Mutating an antibody against a glutaredoxin domain protein

The target was a glutaredoxin domain-containing protein from Actinomycetota: MARDVVLYVEQPGSMEGTQTEEFLREMGVNFTIRNIADGDEKAVAELERLEASTTPVTVAGDEVIVGFDRERLEKLAKS

The starting antibody Fv, with heavy and light chains each numbered sequentially: VH: EVQLVESGGGLVQPGGSLRLSCAASGFTFRLRAMVWVRQAPGKGLEWVAFITGISGTTYYADTMKGRFTISRDNSKNTLYLQMNSLRAEDTAVYYCTRPGSGGHHLDVWGQGTLVTVSS VL: DIQMTQSPSSLSASVGDRVTITCSASSSVDYVYWYQQKPGKSPKPWIYRTSNLASGVPSRFSGSGSGTDFTLTISSLQPEDFATYYCQHTWTGPMTFGQGTKVEIK

Computed backbone of the complex, before any changes:
């Protein structure tokens, strides 16, 4: 229950970012959005650590979900 | 040390084209948004274009009239500005800049490259 | 777009004078940013988020304001402060600069 979920995006203009945000809200997931287009240094450092090559990225504990992955996001919401 | 170094400026005739480059070093370029700003001789600052890091989403000032294209090559840590259909009023020093942490102020500036549009 | 209007466009002042520059936005903004530019050089970040001095900026500089009206103040002008100062607002992507205020020696 108390798992921190963070959604990393590059907004505005990302369809996948919007899809992922809307899906997580629909499924009732509590999450924080961090937008690296704003120069968010902590978000930049985290995506660098993860060696991310695309956005959006959803992080929950050890789980890292790249892009709009409905199946994995759904499993995240139910755990 | 964070550095931005512009190149590609010069003298060009009206109607011509020019591509500016900006070499970035000292930070993770692919994760940072980048900005072009220009300054006509004796005039103020005017933003030109913005591009996001990984996604490459672009935004342009209305005054560019679709003549300029911002792009980036993250494998080469290089920002570009393609300028087409150049006019005398495009004469300016063009600066490569990087938005700062916690906001959109421009915390790193190159020294600029001069573009002169003259017949 | 939000327009930023600086006043005055230029001023002449003596070393030791108190100088105030204003920046007015066409509609309410959360924060403004200030830059200093000397001739032949690129602009330097000077004040961020209305009132926070950038690294290395002397404490004689201050910034304040809210809504549509913002100021940059130099409490006791020094020779190295003669420059052009720009205000800016932004959101992700689009940016708007004021037209600049040139501070000159009297």
């Amino acid at each position: 229950m108390a798992r921190d979920v963070v959604l990393y995006v590059e907004q505005p203009g990302s369809m996948e970012g919007t899809q992922t945000e809307e899906f997580l809200r629909e499924m009732g997931v509590n999450f924080t959005i961090r937008n690296i287009a704003d120069g968010d240094e902590k978000a930049v450092a985290e995506l660098e650590r993860l060696e991310a090559s695309t956005t959006p990225v959803t992080v929950a504990g050890d789980e890292v979900i790249v892009g709009f992955d409905r199946e994995r996001l759904e499993k995240l919401a139910k755990s | 040390e964070v550095q931005l170094v512009e190149s590609g400026g010069g003298l060009v005739q009206p109607g011509g084209s020019l591509r500016l480059s900006c070499a970035a070093s000292g930070f993770t370029f692919r994760l940072r948004a980048m900005v072009w700003v220009r300054q006509a001789p004796g005039k103020g600052l005017e933003w030109v274009a913005f591009i996001t890091g990984i996604s490459g989403t672009t935004y342009y000032a209305d005054t560019m009239k679709g003549r300029f294209t911002i792009s980036r090559d993250n494998s080469k840590n290089t920002l570009y500005l393609q300028m087409n259909s150049l006019r005398a009023e495009d004469t300016a020093v063009y600066y490569c800049t990087r938005p700062g942490s916690g906001g959109h102020h421009l915390d790193v500036w190159g020294q600029g490259t001069l573009v002169t549009v003259s017949s | 777009d939000i327009q930023m209007t600086q006043s005055p466009s230029s001023l002449s002042a003596s070393v030791g004078d108190r100088v105030t520059i204003t920046c007015s936005a066409s509609s309410s903004v959360d924060y403004v940013y200030w830059y200093q530019q000397k001739p032949g050089k690129s602009p330097k970040p000077w004040i961020y988020r209305t009132s926070n001095l950038a690294s290395g900026v002397p404490s004689r500089f201050s910034g304040s304001g809210s809504g549509t009206d913002f100021t940059l103040t130099i409490s006791s002008l020094q020779p190295e402060d003669f420059a052009t100062y720009y205000c800016q607002h932004t959101w992700t992507g689009p940016m708007t600069f004021g037209q600049g205020t040139k501070v000159e020696i009297k």

All structures and outcomes here are model predictions, and none has been checked by experiment.

The first design combined heavy L31I with light T92V. Heavy L31 had rested against target V44, L47 and E48, while light T92 touched target P12 and A37 and hydrogen-bonded to D38. The pair was predicted to be deleterious. No reliable binding pose emerged, but valine lacks threonine's hydroxyl, and isoleucine's earlier branch may have fitted the helix surface less well.

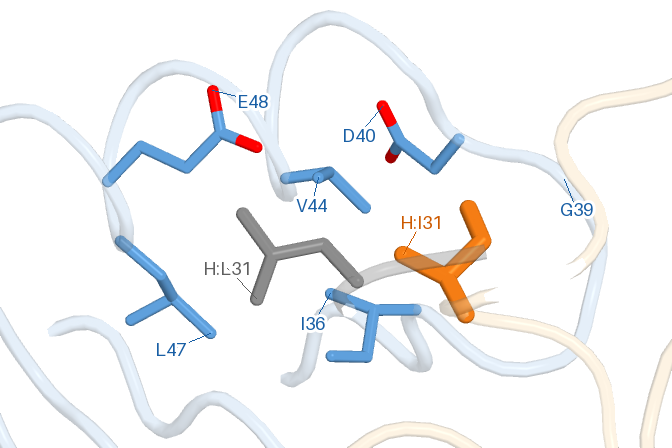
Heavy L31I near target V44, L47 and E48, with the old side chain gray, the new one orange and target residues blue. Throughout, dashed lines are the polar contacts of just the one model drawn; only those that persist from model to model count as bonds in the text.

Next came heavy R32K and H104K. Heavy R32 had formed a salt bridge with target E41 and leaned on V44, whereas heavy H104 only grazed target D38. The prediction was deleterious, and the antibody's placement was uncertain. Lysine keeps the positive charge, so arginine's reach and broad, flat tip may have mattered.

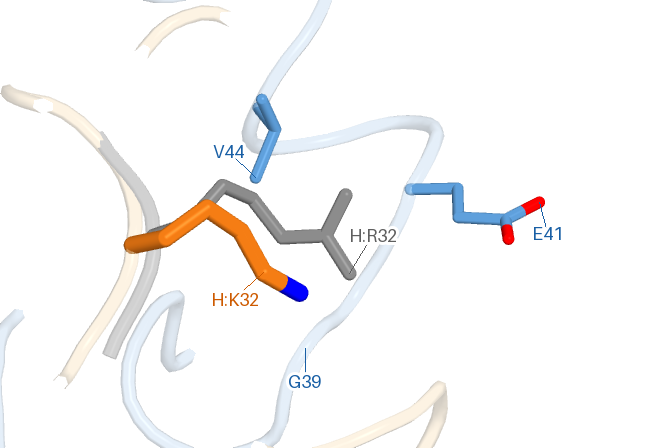
Heavy R32K beside target G39, E41 and V44.

Heavy H104K was then paired with heavy I54L. The isoleucine had contacted target E10 and T54, with a backbone hydrogen bond to E10. This design was predicted to be beneficial and became the running best, carrying both mutations forward.

Heavy L54 kept those contacts and added target I36 and S53, perhaps because its branch sits farther out. Heavy K104 found no consistent partner, but heavy G102 gained a backbone bond to target D38. Heavy S55 lost its bond to target T55, and heavy S101 eased away from target E41.

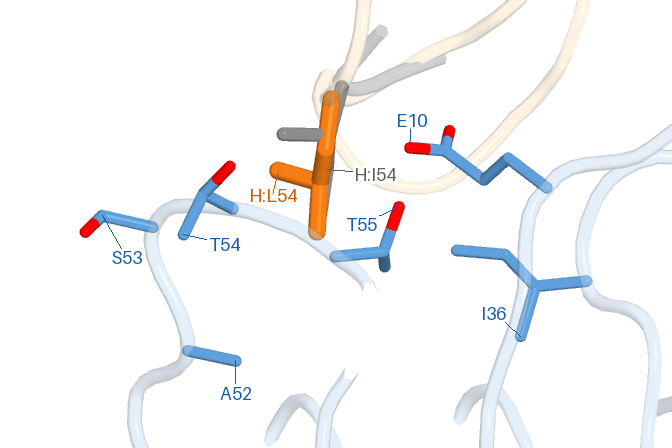
Heavy I54L among target E10, I36, S53 and T54.

Heavy G53K and S101R followed. The glycine's backbone had bonded to target E10, and the serine lightly brushed target D38 and G39. They were predicted to be strongly deleterious. The model could not settle on a pose; positive charges might seem suited to this acidic surface, but there may have been no room for such long side chains.

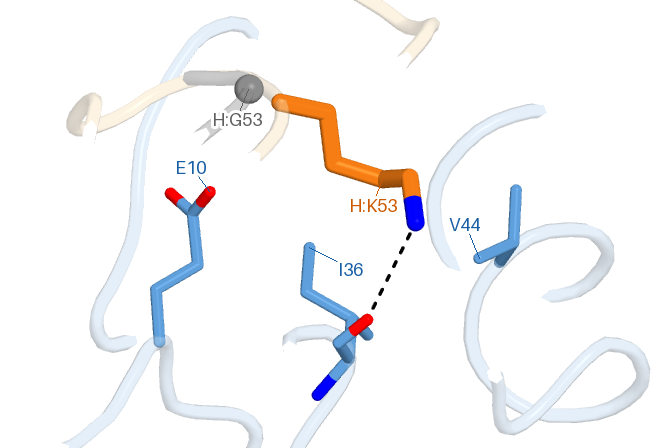
Heavy G53K near target E10, I36 and V44.

Another design joined heavy L54K, replacing the leucine against target E10, I36, S53 and T54, to heavy G103T, replacing a glycine whose backbone bonded to that of target D38. The predicted effect was severely deleterious, with no dependable pose. Lysine may have put charge against a partly nonpolar patch, and threonine may have restricted the loop's backbone.

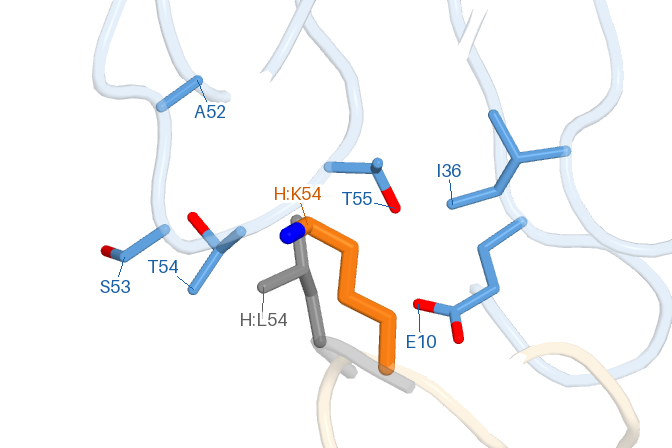
Heavy L54K near target E10, I36, S53 and T54.

Heavy L31M and L54H changed both the leucine on target V44, L47 and E48 and the one by target I36 and T54. This too was predicted to be highly deleterious. The complex was too uncertain to read, though flexible methionine and polar histidine could each have fitted less snugly than leucine.

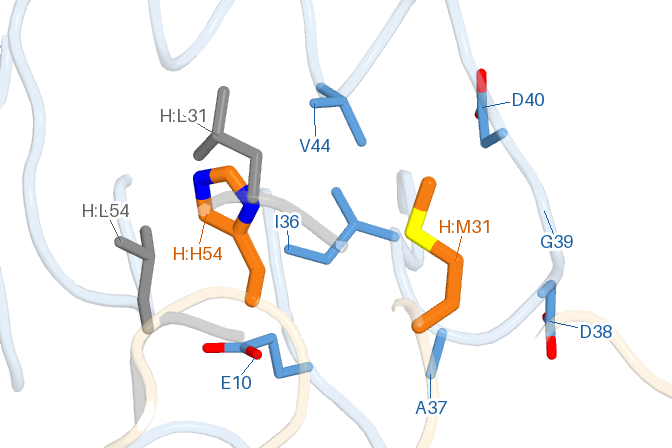
Heavy L54H and L31M near target E10, I36 and V44.

Heavy T28R, G53H and G103N came together. The threonine had touched and hydrogen-bonded to target E48, and the glycines had made backbone bonds to target E10 and D38, respectively. The combination was predicted to be strongly deleterious and gave no trustworthy pose. Every replacement was larger, so crowding was a plausible cause.

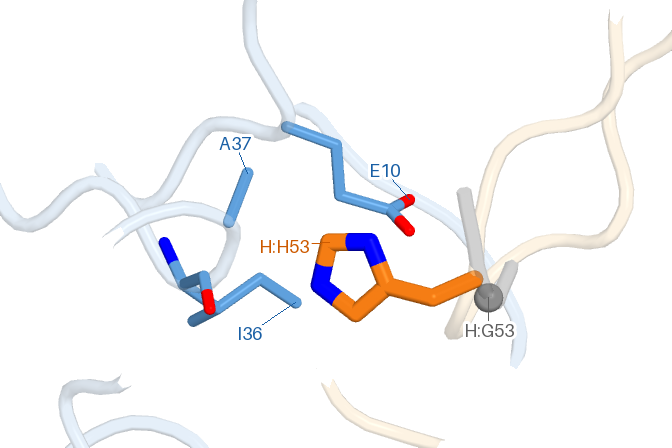
Heavy G53H beside target E10, I36 and A37.

Heavy L31F and L54S revisited the leucines by target V44 and T54, respectively, while heavy G100L replaced a glycine that skimmed target D38 and G39. A large deleterious effect was predicted. Without a firm pose the cause stayed open, but serine offers little packing surface, and the other replacements may have been too bulky.

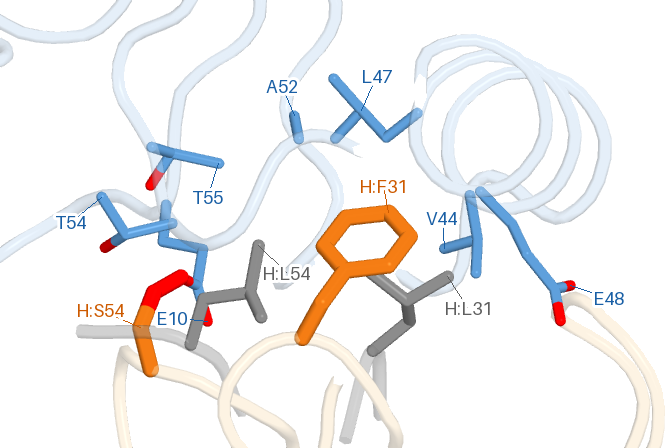
Heavy L31F and L54S near target E10, V44, L47 and T54.

The next design carried heavy T52G, Y59F and G103R. Heavy T52 had lain against target E10, heavy Y59 had touched target P12 and bonded to its backbone, and heavy G103 had bonded to target D38. The prediction was heavily deleterious, leaving the binding mode unresolved. Losing the threonine side chain, losing the tyrosine hydroxyl or crowding the glycine site could each have contributed.

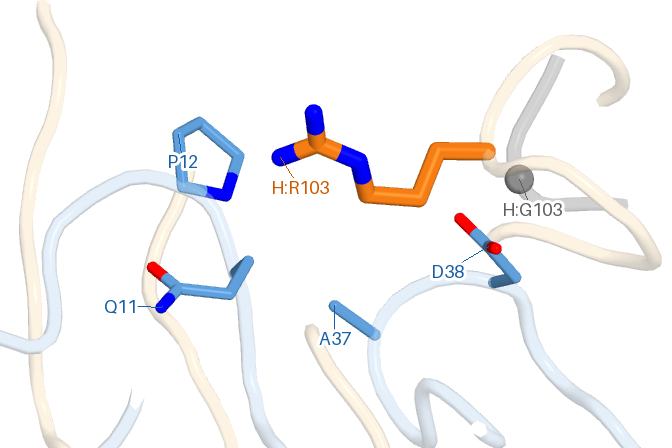
Heavy G103R near target Q11, P12, A37 and D38.

Heavy A33S and P99V altered an alanine just within reach of target A37 and a proline with no lasting target contact. These mutations were predicted to be strongly beneficial, and both entered the new running best.

Heavy S33 touched target A37 and hydrogen-bonded to its backbone, while heavy V99 settled against target D38. Heavy G102 switched its backbone bond from target D38 to G39, and heavy S101 gained backbone bonds to target G39 and E41. Removing proline's constraint may have let this loop, CDR-H3, follow the target more closely, although the serine's share could not be separated. Packing was lost between heavy T28 and target E48, and between heavy L54 and target E10.

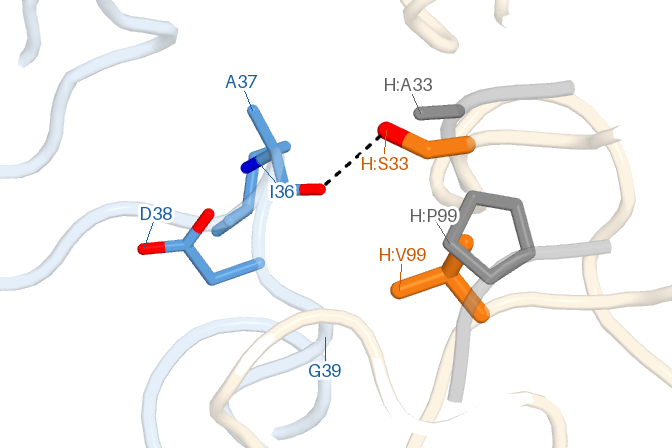
Heavy A33S and P99V beside target A37, D38 and G39.

Heavy L54V and G100D came next. The leucine now lay on target S53 and T54, still bonded to E10, and the glycine grazed target D38, G39 and E41. The pair was predicted to be severely deleterious, and no convincing pose was found. Valine may have been too short, and aspartate was probably unwelcome among acidic neighbors.

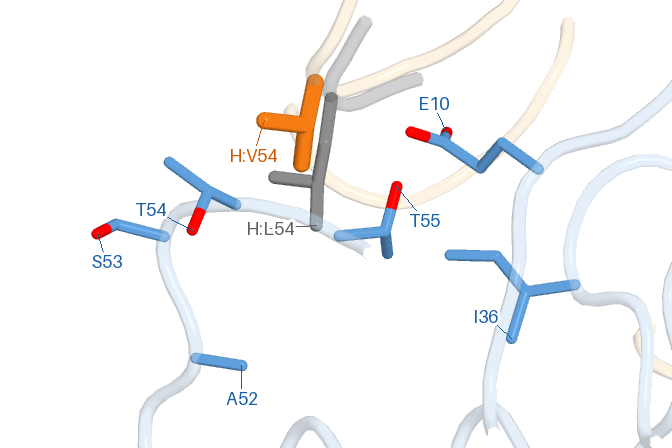
Heavy L54V laid onto the earlier design's pose, near target E10, S53 and T54.

Heavy L31A shortened the side chain on target V44, L47 and E48, while heavy V99P restored proline where valine had met target D38. Strongly deleterious was again the prediction. The pose was unreliable, but alanine would cover less of the helix, and proline may have undone the loop's rearrangement.

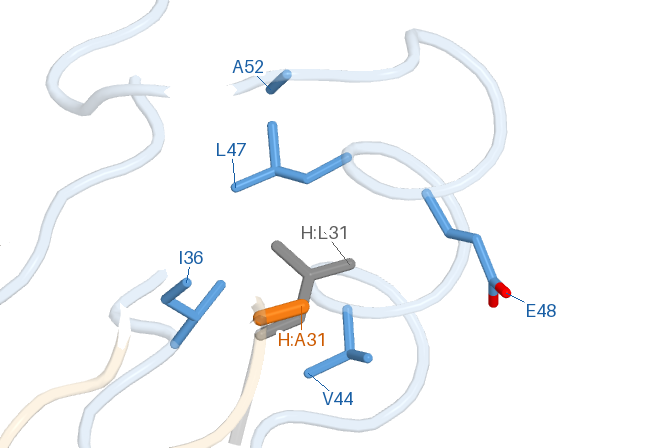
Heavy L31A laid onto the earlier design's pose, near target V44, L47 and E48.

Heavy L54Q and V99Y replaced the residues packed against target S53 and T54 and against target D38, respectively. The design was predicted to be highly deleterious.

Heavy Q54 kept only the backbone bond to target E10, while heavy Y99 reached target A37 as well as D38. Heavy R30 gained a bond to target S53, but heavy Y59 lost its bond to target P12, and heavy L31 and S33 lost packing. The new contacts apparently could not offset those losses.

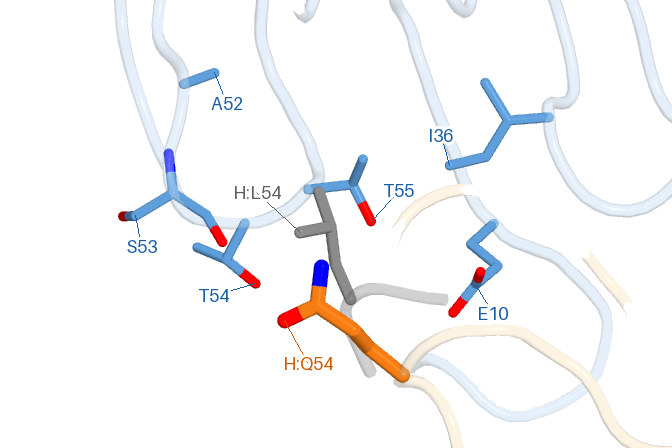
Heavy L54Q near target E10, S53 and T54.

Heavy L54F, at the same site by target S53 and T54, was paired with heavy K104H. By now that lysine lay against target D38, forming a salt bridge and a backbone bond. The predicted result was strongly deleterious.

The antibody shifted. Heavy F54 spread across a wider patch including target I36, V44 and L47, and heavy H104 bonded to target Q11 instead of D38. Heavy T28 and R30 lost their bonds to target E48 and A52. Extra packing seemed a poor trade for those polar anchors.

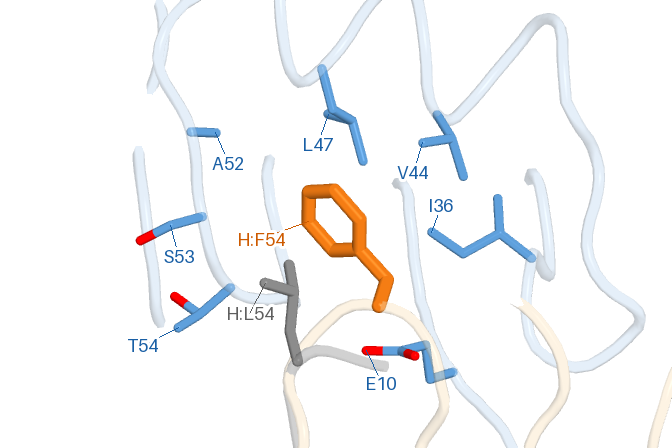
Heavy L54F among target I36, V44, L47, S53 and T54.

Heavy S101A and G103A changed a serine with backbone bonds to target G39 and E41 and a glycine with one to target D38. Small as they were, they were predicted to be severely deleterious.

Heavy A101 kept only the bond to target G39, and heavy A103 scarcely reached target D38. Heavy R32 and Y59 also lost packing. Even minor side-chain changes could evidently disturb the loop's backbone fit.

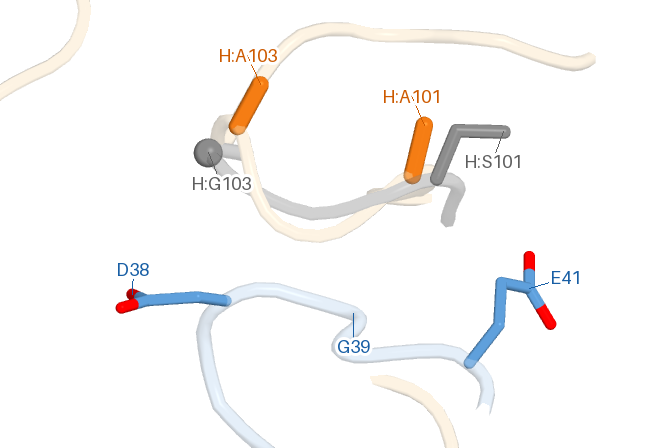
Heavy S101A and G103A beside target D38, G39 and E41.

Heavy S33A, heavy T57M and light W91E were then combined. The serine had touched and bonded to target A37, the threonine had grazed target P12, and the tryptophan had no persistent target contact. This design was predicted to be beneficial and became the running best.

Heavy M57 stretched over target E10, G13 and S14, a plausible source of the gain, though it was never tried alone. Heavy A33 still touched target A37, suggesting that the serine's bond was dispensable. Heavy Y59 lost its packing on target P12. Light E91 stayed clear of the target, so contacts did not reveal its role.

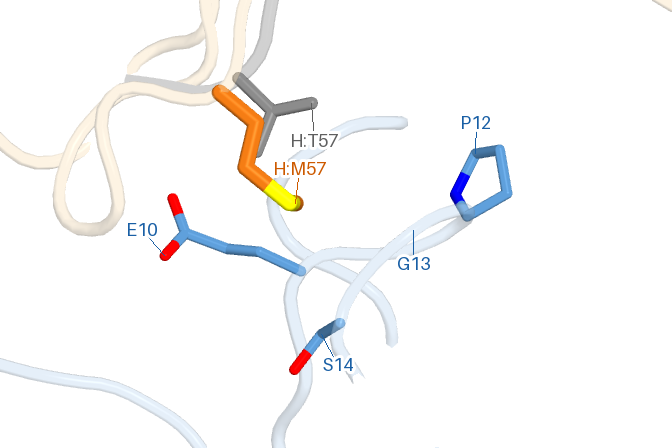
Heavy T57M beside target E10, P12, G13 and S14.

That design was the best overall, predicted to be a large improvement on the start and to have a confidently modelled interface. It carried heavy I54L, T57M, P99V and H104K, plus light W91E.

Its sequence was: VH: EVQLVESGGGLVQPGGSLRLSCAASGFTFRLRAMVWVRQAPGKGLEWVAFITGLSGMTYYADTMKGRFTISRDNSKNTLYLQMNSLRAEDTAVYYCTRVGSGGKHLDVWGQGTLVTVSS VL: DIQMTQSPSSLSASVGDRVTITCSASSSVDYVYWYQQKPGKSPKPWIYRTSNLASGVPSRFSGSGSGTDFTLTISSLQPEDFATYYCQHTETGPMTFGQGTKVEIK

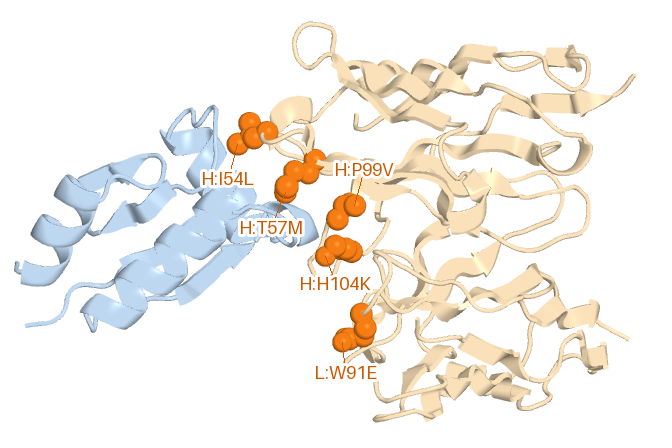
The final complex, with the target pale blue, the antibody pale orange and side chains that differ from the start as orange spheres.

The predictions favored an interface carried by the heavy chain, though mutations always came in groups, leaving individual preferences as inferences. Along the target's helix, they favored leucine at heavy 31 against V44 and L47, arginine at heavy 32 for E41, and threonine at heavy 28 for E48. Around target E10, they favored glycine at heavy 53, a hydrogen-bonding serine at heavy 55 and a long, nonpolar methionine at heavy 57. Leucine suited heavy 54, against target I36, S53 and T54, and tyrosine at heavy 59 supplied a bond to target P12.

The target's D38 to E41 stretch was best matched by valine at heavy 99, a small, flexible glycine-serine run at heavy 100 to 103 offering backbone bonds, and lysine at heavy 104 for D38. The predictions argued against enlarging the interface glycines, changing the size, shape or polarity of either key leucine, or adding negative charge near target D38 and E41, where heavy D107 already sat close to a like charge.